# Shaping a nanobody against a restriction endonuclease domain-containing protein

The target, a restriction endonuclease domain-containing protein from unclassified Gemmatimonadota: MAGMRWARLQEDVDCKLRRGAWYRVTHVAGLEAIVDVNRRPLAVPSYVIEIVSTPPHTWTVVPQRHGGARLAAELGPRYGVCPSCRHRARLEERARAMTCTRCKGRFDIAWDEDYLGDG

The starting nanobody: DVQLVESGGGLVQAGGSLRLSCAASGFTVNDYRVYWGRQAPGKGREWVSGISSGDGYTAYASSVKGRFTISRDNAKNTLYLQMNNLKPEDTALYYCAKEDDDTDFDDYWGQGTQVTVSS

Numbering runs sequentially along each chain and follows no antibody scheme. All structures and binding effects here are computed, not measured.

The target's site is rich in positive charge. Its R18, R70, R86 and R88 face the binder's acidic CDR3 loop, while a helix bearing R70, A73, E74 and L75 meets the binder's CDR1, CDR2 and framework W47.

## Round 1: D101E

Does D101E improve predicted binding, or is it a liability? Neither; it's about neutral.

In CDR3, D101 makes backbone hydrogen bonds to target R18 and R102. The longer glutamate only grazes them, though it keeps the negative charge. The starting design remains the running best.

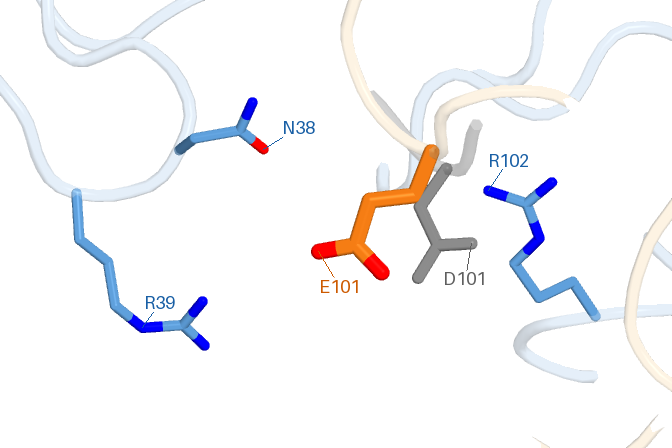
D101E, with the old side chain gray, the new one orange, and target N38, R39 and R102 blue. In every panel, a dashed line is a polar contact in that particular model; some don't hold up in repeat predictions, and the text doesn't count them.

## Round 2: Y57A/T103I

Does Y57A/T103I enhance binding to the target? No, it reduces predicted binding.

CDR2's Y57 rests against target R90, and CDR3's T103 makes a backbone hydrogen bond to target R18. The swaps remove a ring and make position 103 hydrophobic, but the variant cannot be placed reliably, so the cause stays open.

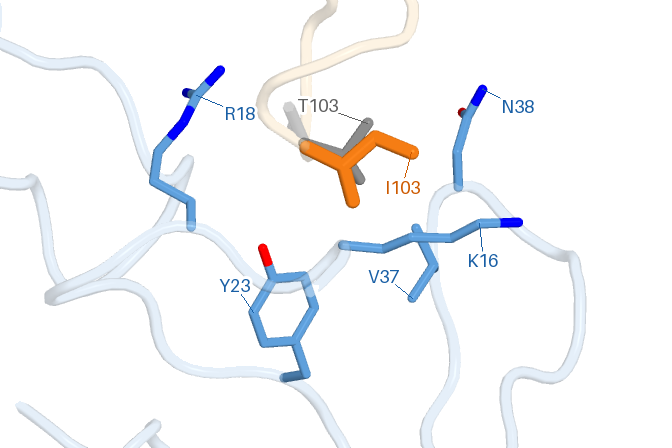
T103I beside target K16, R18 and N38.

## Round 3: R33Y/D102H

True or false: with R33Y/D102H, the binder no longer binds as well as the running best. True, it is predicted to bind far less well.

CDR1's R33 forms a salt bridge with target E74, and CDR3's D102 forms one with target R86. Losing either charge could explain why no dependable binding arrangement emerges.

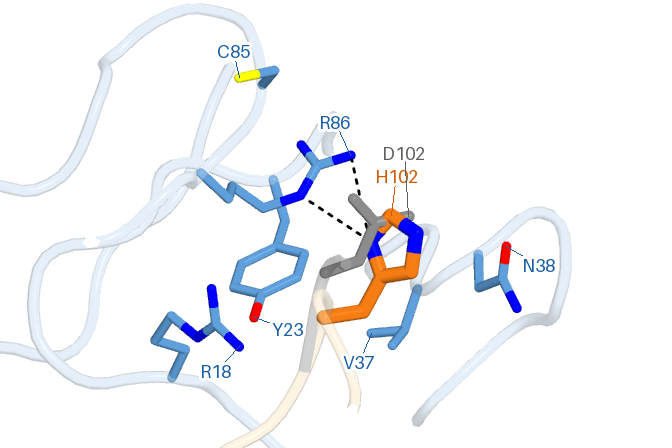
D102H among target Y23, N38 and R86.

## Round 4: Y35R

Is Y35R worse at binding than the running best? No, it is predicted to be better, and becomes the running best.

In CDR1, Y35 lies against target R70. Arginine keeps that contact and adds a salt bridge to target E74. This apparently outweighs sitting near the target's positive R70 and R88 and losing the bridge from binder E99 to target R70.

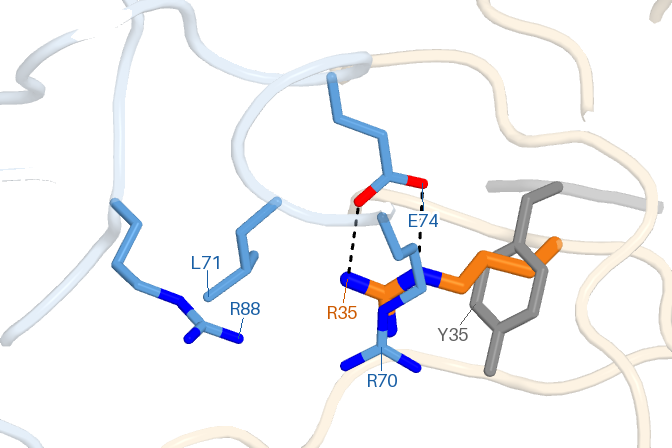
Y35R beside target R70, E74 and R88.

## Round 5: R35Y/D102L

Should we expect R35Y/D102L to keep, gain or lose binding? It is likely to lose a great deal.

Reverting position 35 gives up the bridge to target E74. Leucine also cannot replace D102's bridge to target R86 or its hydrogen bond to the backbone of target N38. The modelled complex is too uncertain to show new contacts.

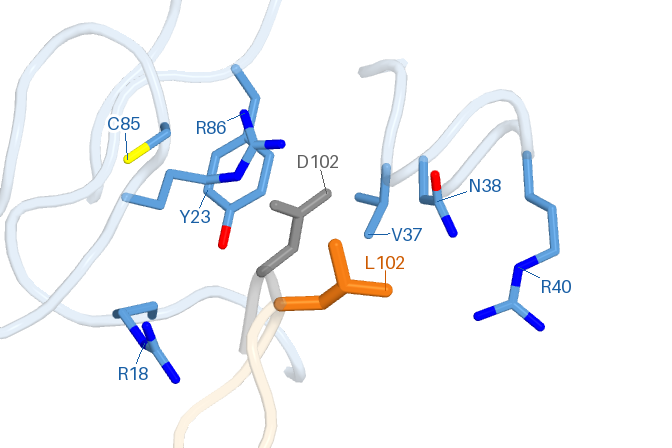
D102L among target Y23, N38 and R86.

## Round 6: R33I/R35Y

Would R33I/R35Y disrupt binding? Yes, predicted binding weakens.

In CDR1, I33 keeps R33's contact with target L75 but not E74, and Y35 touches target R70 without bridging to E74. Binder E99 regains its bridge to target R70 but sits near the like-charged E74. That target glutamate seems to want a positive partner.

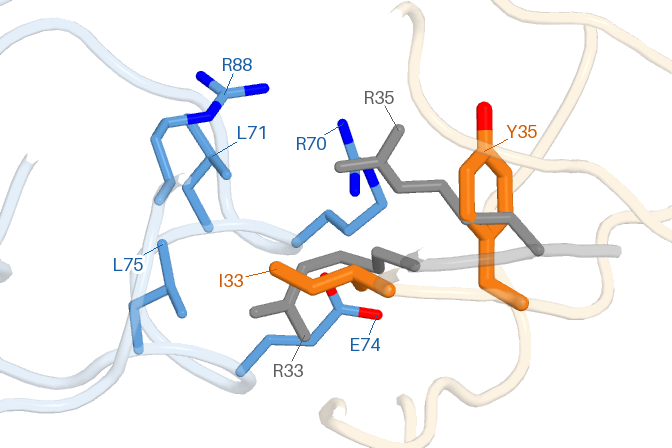
R33I/R35Y facing target R70, E74 and L75.

## Round 7: G50K/D102L

Does G50K/D102L improve binding, or is it a liability? It's a large predicted liability.

CDR2's G50 just brushes target E74. Lysine offers a complementary charge but may not fit, while D102L again removes the bridge to target R86. With no trustworthy placement, neither explanation can be checked.

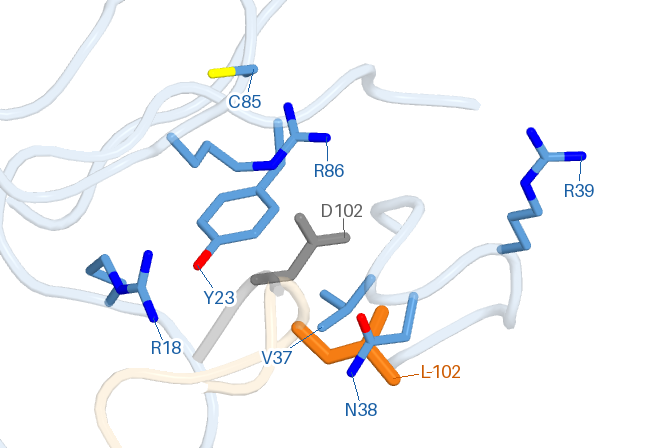
D102L laid onto the earlier design's pose, near target Y23, N38 and R86.

## Round 8: E99W/T103Q

Does E99W/T103Q enhance binding? No, predicted binding falls sharply.

In CDR3, E99 pairs with target R88, and T103 contacts target K16 and R18. Trading an acid for bulky tryptophan is a plausible cost, but glutamine may contribute, and the variant's contacts are unresolved.

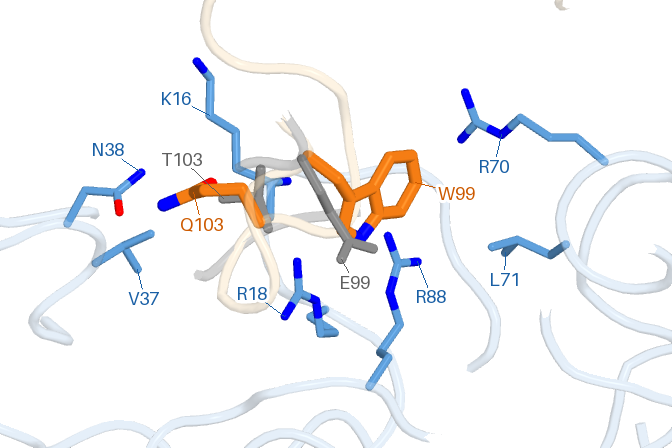
E99W/T103Q laid onto the earlier design's pose, near target K16, R18 and R88.

## Round 9: R33K/Y57D

True or false: R33K/Y57D falls short of the running best. True, its computed binding is far weaker.

Binder R33 lies along target E74 and L75, and binder Y57 against target R90. Lysine keeps the charge and aspartate could complement R90, yet no convincing complex results. Matching charges on paper is evidently not enough.

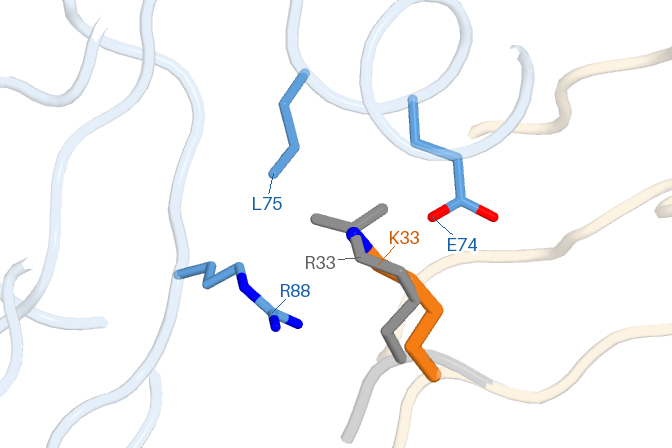
R33K near target E74, L75 and R88.

## Round 10: R35Y/T58K

Is R35Y/T58K worse at binding than the running best? Yes, it is predicted to be worse.

CDR2's position 58 makes no lasting target contact with either side chain. Binder Y35 still touches target R70 but lacks the bridge to E74, the likelier cause given round 4.

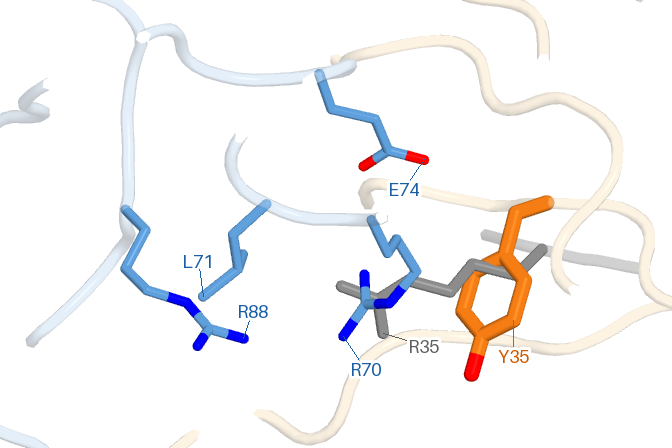
R35Y beside target R70, E74 and R88.

## Round 11: V29F/D31N

Is V29F/D31N expected to keep, gain or lose binding? It is likely to gain, and both swaps join the running best.

In CDR1, N31 settles against target R102, which D31 only skimmed, while binder S53 loses its hydrogen bond to target H87. Position 29 has no steady target contact before or after, though phenylalanine could shape the loop. Neither swap can claim the credit alone.

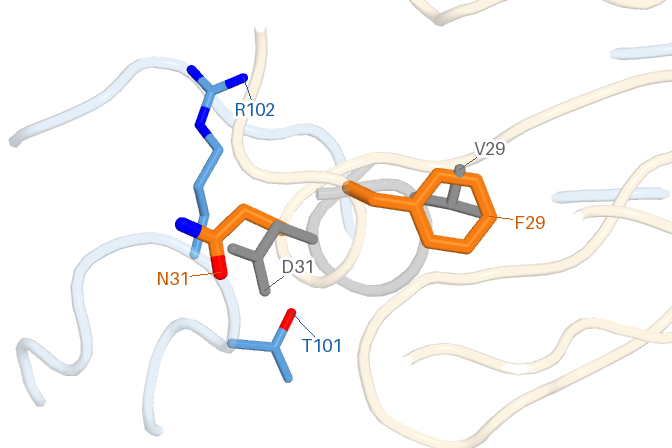
V29F/D31N with target T101 and R102.

## Round 12: Y57D/D104Y

Would Y57D/D104Y disrupt binding? No, predicted binding looks undisturbed, and the running best stays.

CDR3's D104 gives up salt bridges to target R18, R19 and R88, but tyrosine lies against R18 and R19 and makes backbone hydrogen bonds to target K16 and R88. Binder D57 now bridges to target R90, and binder D106 to K16, which loses contact with binder F105. Gains and losses appear to cancel.

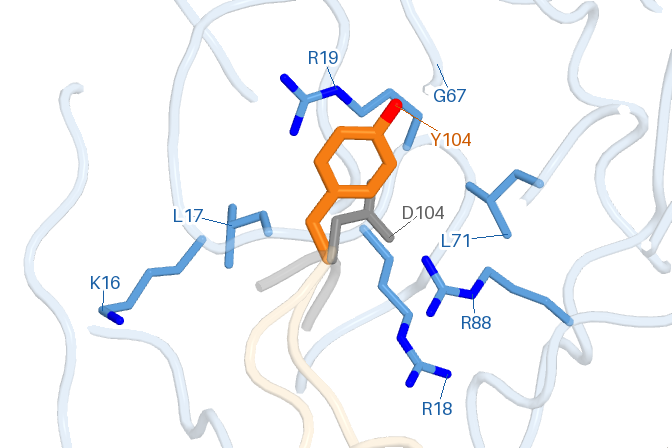
D104Y among target K16, R18, R19 and R88.

## Round 13: D101E

Does D101E improve binding in this background, or is it a liability? It's a predicted liability.

Binder E101 keeps the backbone hydrogen bond to target R102 but not R18. Binder D100 loses its bond to target N38, while binder D104 gains one to target R19's backbone. The R18 bond also vanishes harmlessly in round 1, so the contacts don't fully explain this.

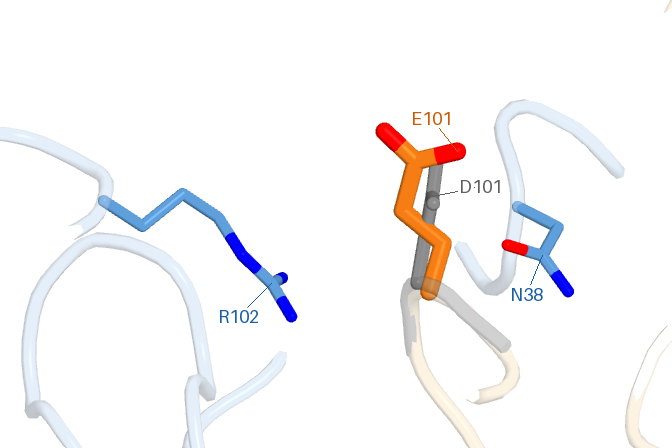
D101E near target N38 and R102.

## Round 14: S53R/D100P

Does S53R/D100P enhance binding? No, it greatly reduces modelled binding.

CDR2's S53 sits at the edge of target H87 and T101, and CDR3's D100 hydrogen-bonds to target R18 and N38. Arginine brings positive charge toward a basic surface, and proline restricts the backbone. Either might explain the lack of a reliable fit.

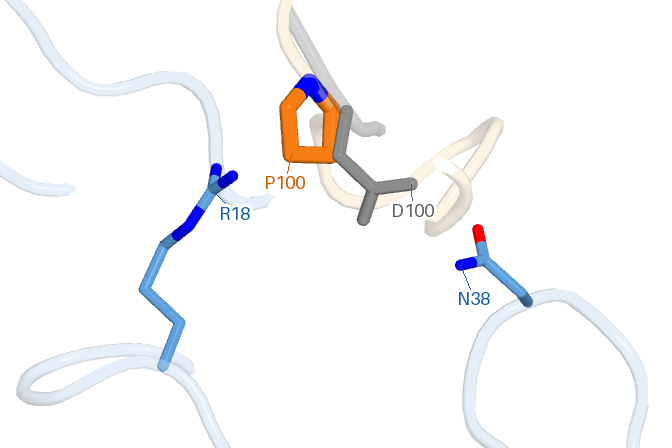
D100P laid onto the earlier design's pose, beside target R18 and N38.

## Round 15: D101E/F105G

True or false: with D101E/F105G, the binder no longer matches the running best. False; it is predicted to bind better, and both swaps carry forward.

Glycine gives up F105's packing against target K16, but binder D104 gains hydrogen bonds to the backbones of target K16 and R19. Binder E101 keeps the backbone bonds to target R18 and R102, and binder Y57 reaches target E74, although contacts with target N38 disappear. Since D101E alone hurts this background, F105G makes the difference, perhaps by letting CDR3 bend closer.

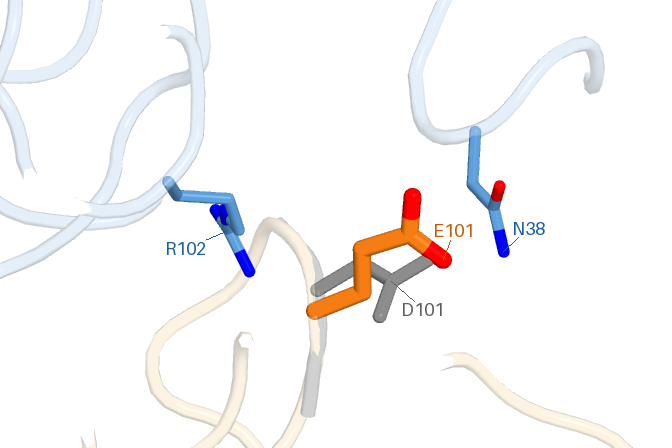
D101E beside target N38 and R102.

## Round 16: R35L/D104G

Is R35L/D104G worse at binding than the running best? Yes, it is predicted to be far worse.

Binder L35 loses the bridge to target E74 and hardly reaches R70. Binder G104 keeps the backbone bond to target K16 but sheds the bridges to R18, R19 and R88. Unlike tyrosine in round 12, glycine offers no packing in return.

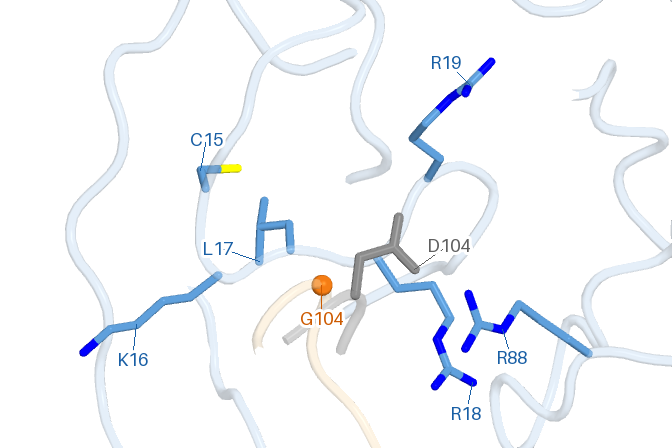
D104G among target K16, R18, R19 and R88.

## Round 17: G54S/D55S

Would you expect G54S/D55S to keep, gain or lose binding? It is likely to lose heavily.

CDR2's G54 and D55 only graze target T101 and R90, respectively, and neither serine holds a contact. Yet the binder shifts, losing packing against target E74 and R70 and a backbone bond to R18. This turn may help position the rest of the interface.

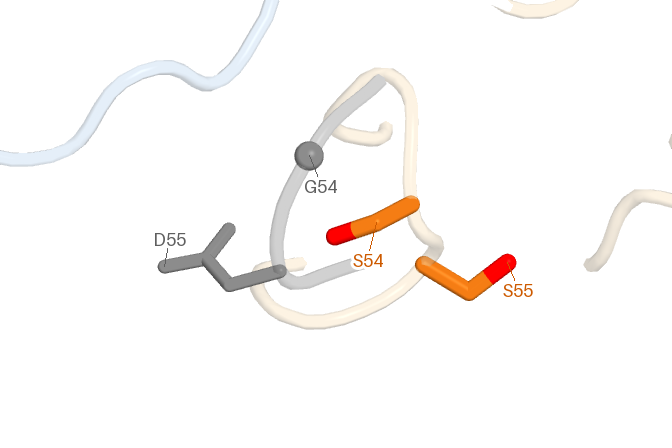
G54S/D55S with the old binder laid onto the new pose and no target residue close enough to draw.

## Round 18: D55S/D100G

Would D55S/D100G disrupt binding? Yes, predicted binding is badly disrupted.

Binder S55 loses touch with target R90, while binder G100 retains the backbone bond to target R18. The binder shifts, separating its R33 from target E74 and breaking its D104 bond to target R19's backbone. D55S is common to both shifted variants but is never tested alone.

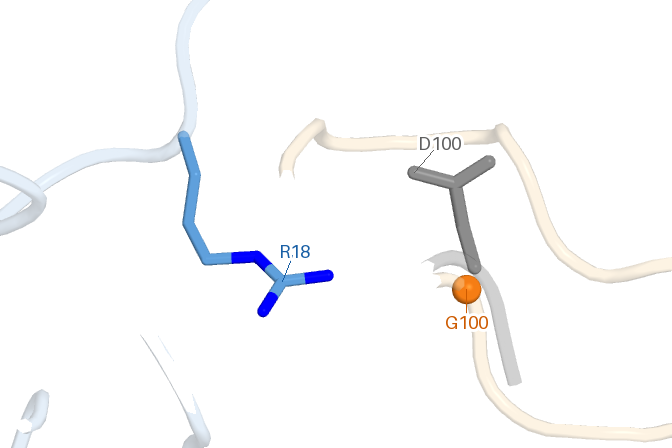
D100G beside target R18.

## What this target wants from a binder

The best design comes from round 15, carries V29F/D31N/Y35R/D101E/F105G, and is predicted to bind far better than the start.

Its sequence: DVQLVESGGGLVQAGGSLRLSCAASGFTFNNYRVRWGRQAPGKGREWVSGISSGDGYTAYASSVKGRFTISRDNAKNTLYLQMNNLKPEDTALYYCAKEDEDTDGDDYWGQGTQVTVSS

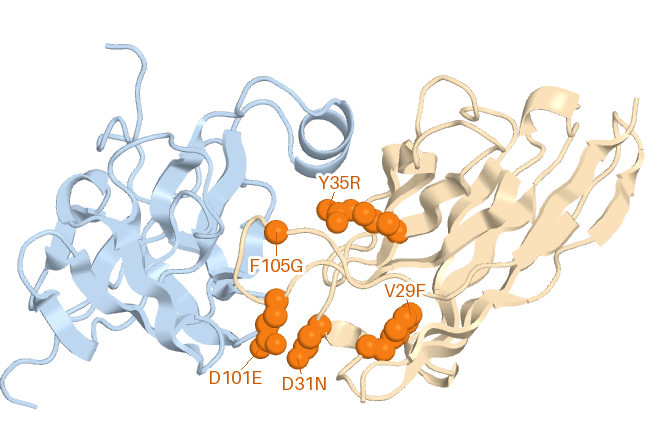
The final complex, with the target pale blue, the binder pale orange, and side chains that differ from the start as orange spheres.

The predictions favor an acidic CDR3 facing the target's arginines: binder E99 with R88, D102 with R86, D104 with R18, R19 and R88, and D107 with R70. Backbone hydrogen bonds from binder positions 100 to 104 reinforce these, and glycine suits 105 alongside E101. Tyrosine is tolerated at 104 when accompanied by Y57D.

At the target's helix, they favor arginine at binder position 35 to pair with target E74, with binder R33, W47, Y57 and A59 packed around it. In CDR1, F29 and N31 are favored together, with N31 against target R102.

They argue against giving up the binder's R33, R35 or D102, stripping acids from CDR3 without replacement contacts, and altering the CDR2 turn at 54 and 55. Most of those warnings rest on paired swaps, so each position's share remains uncertain.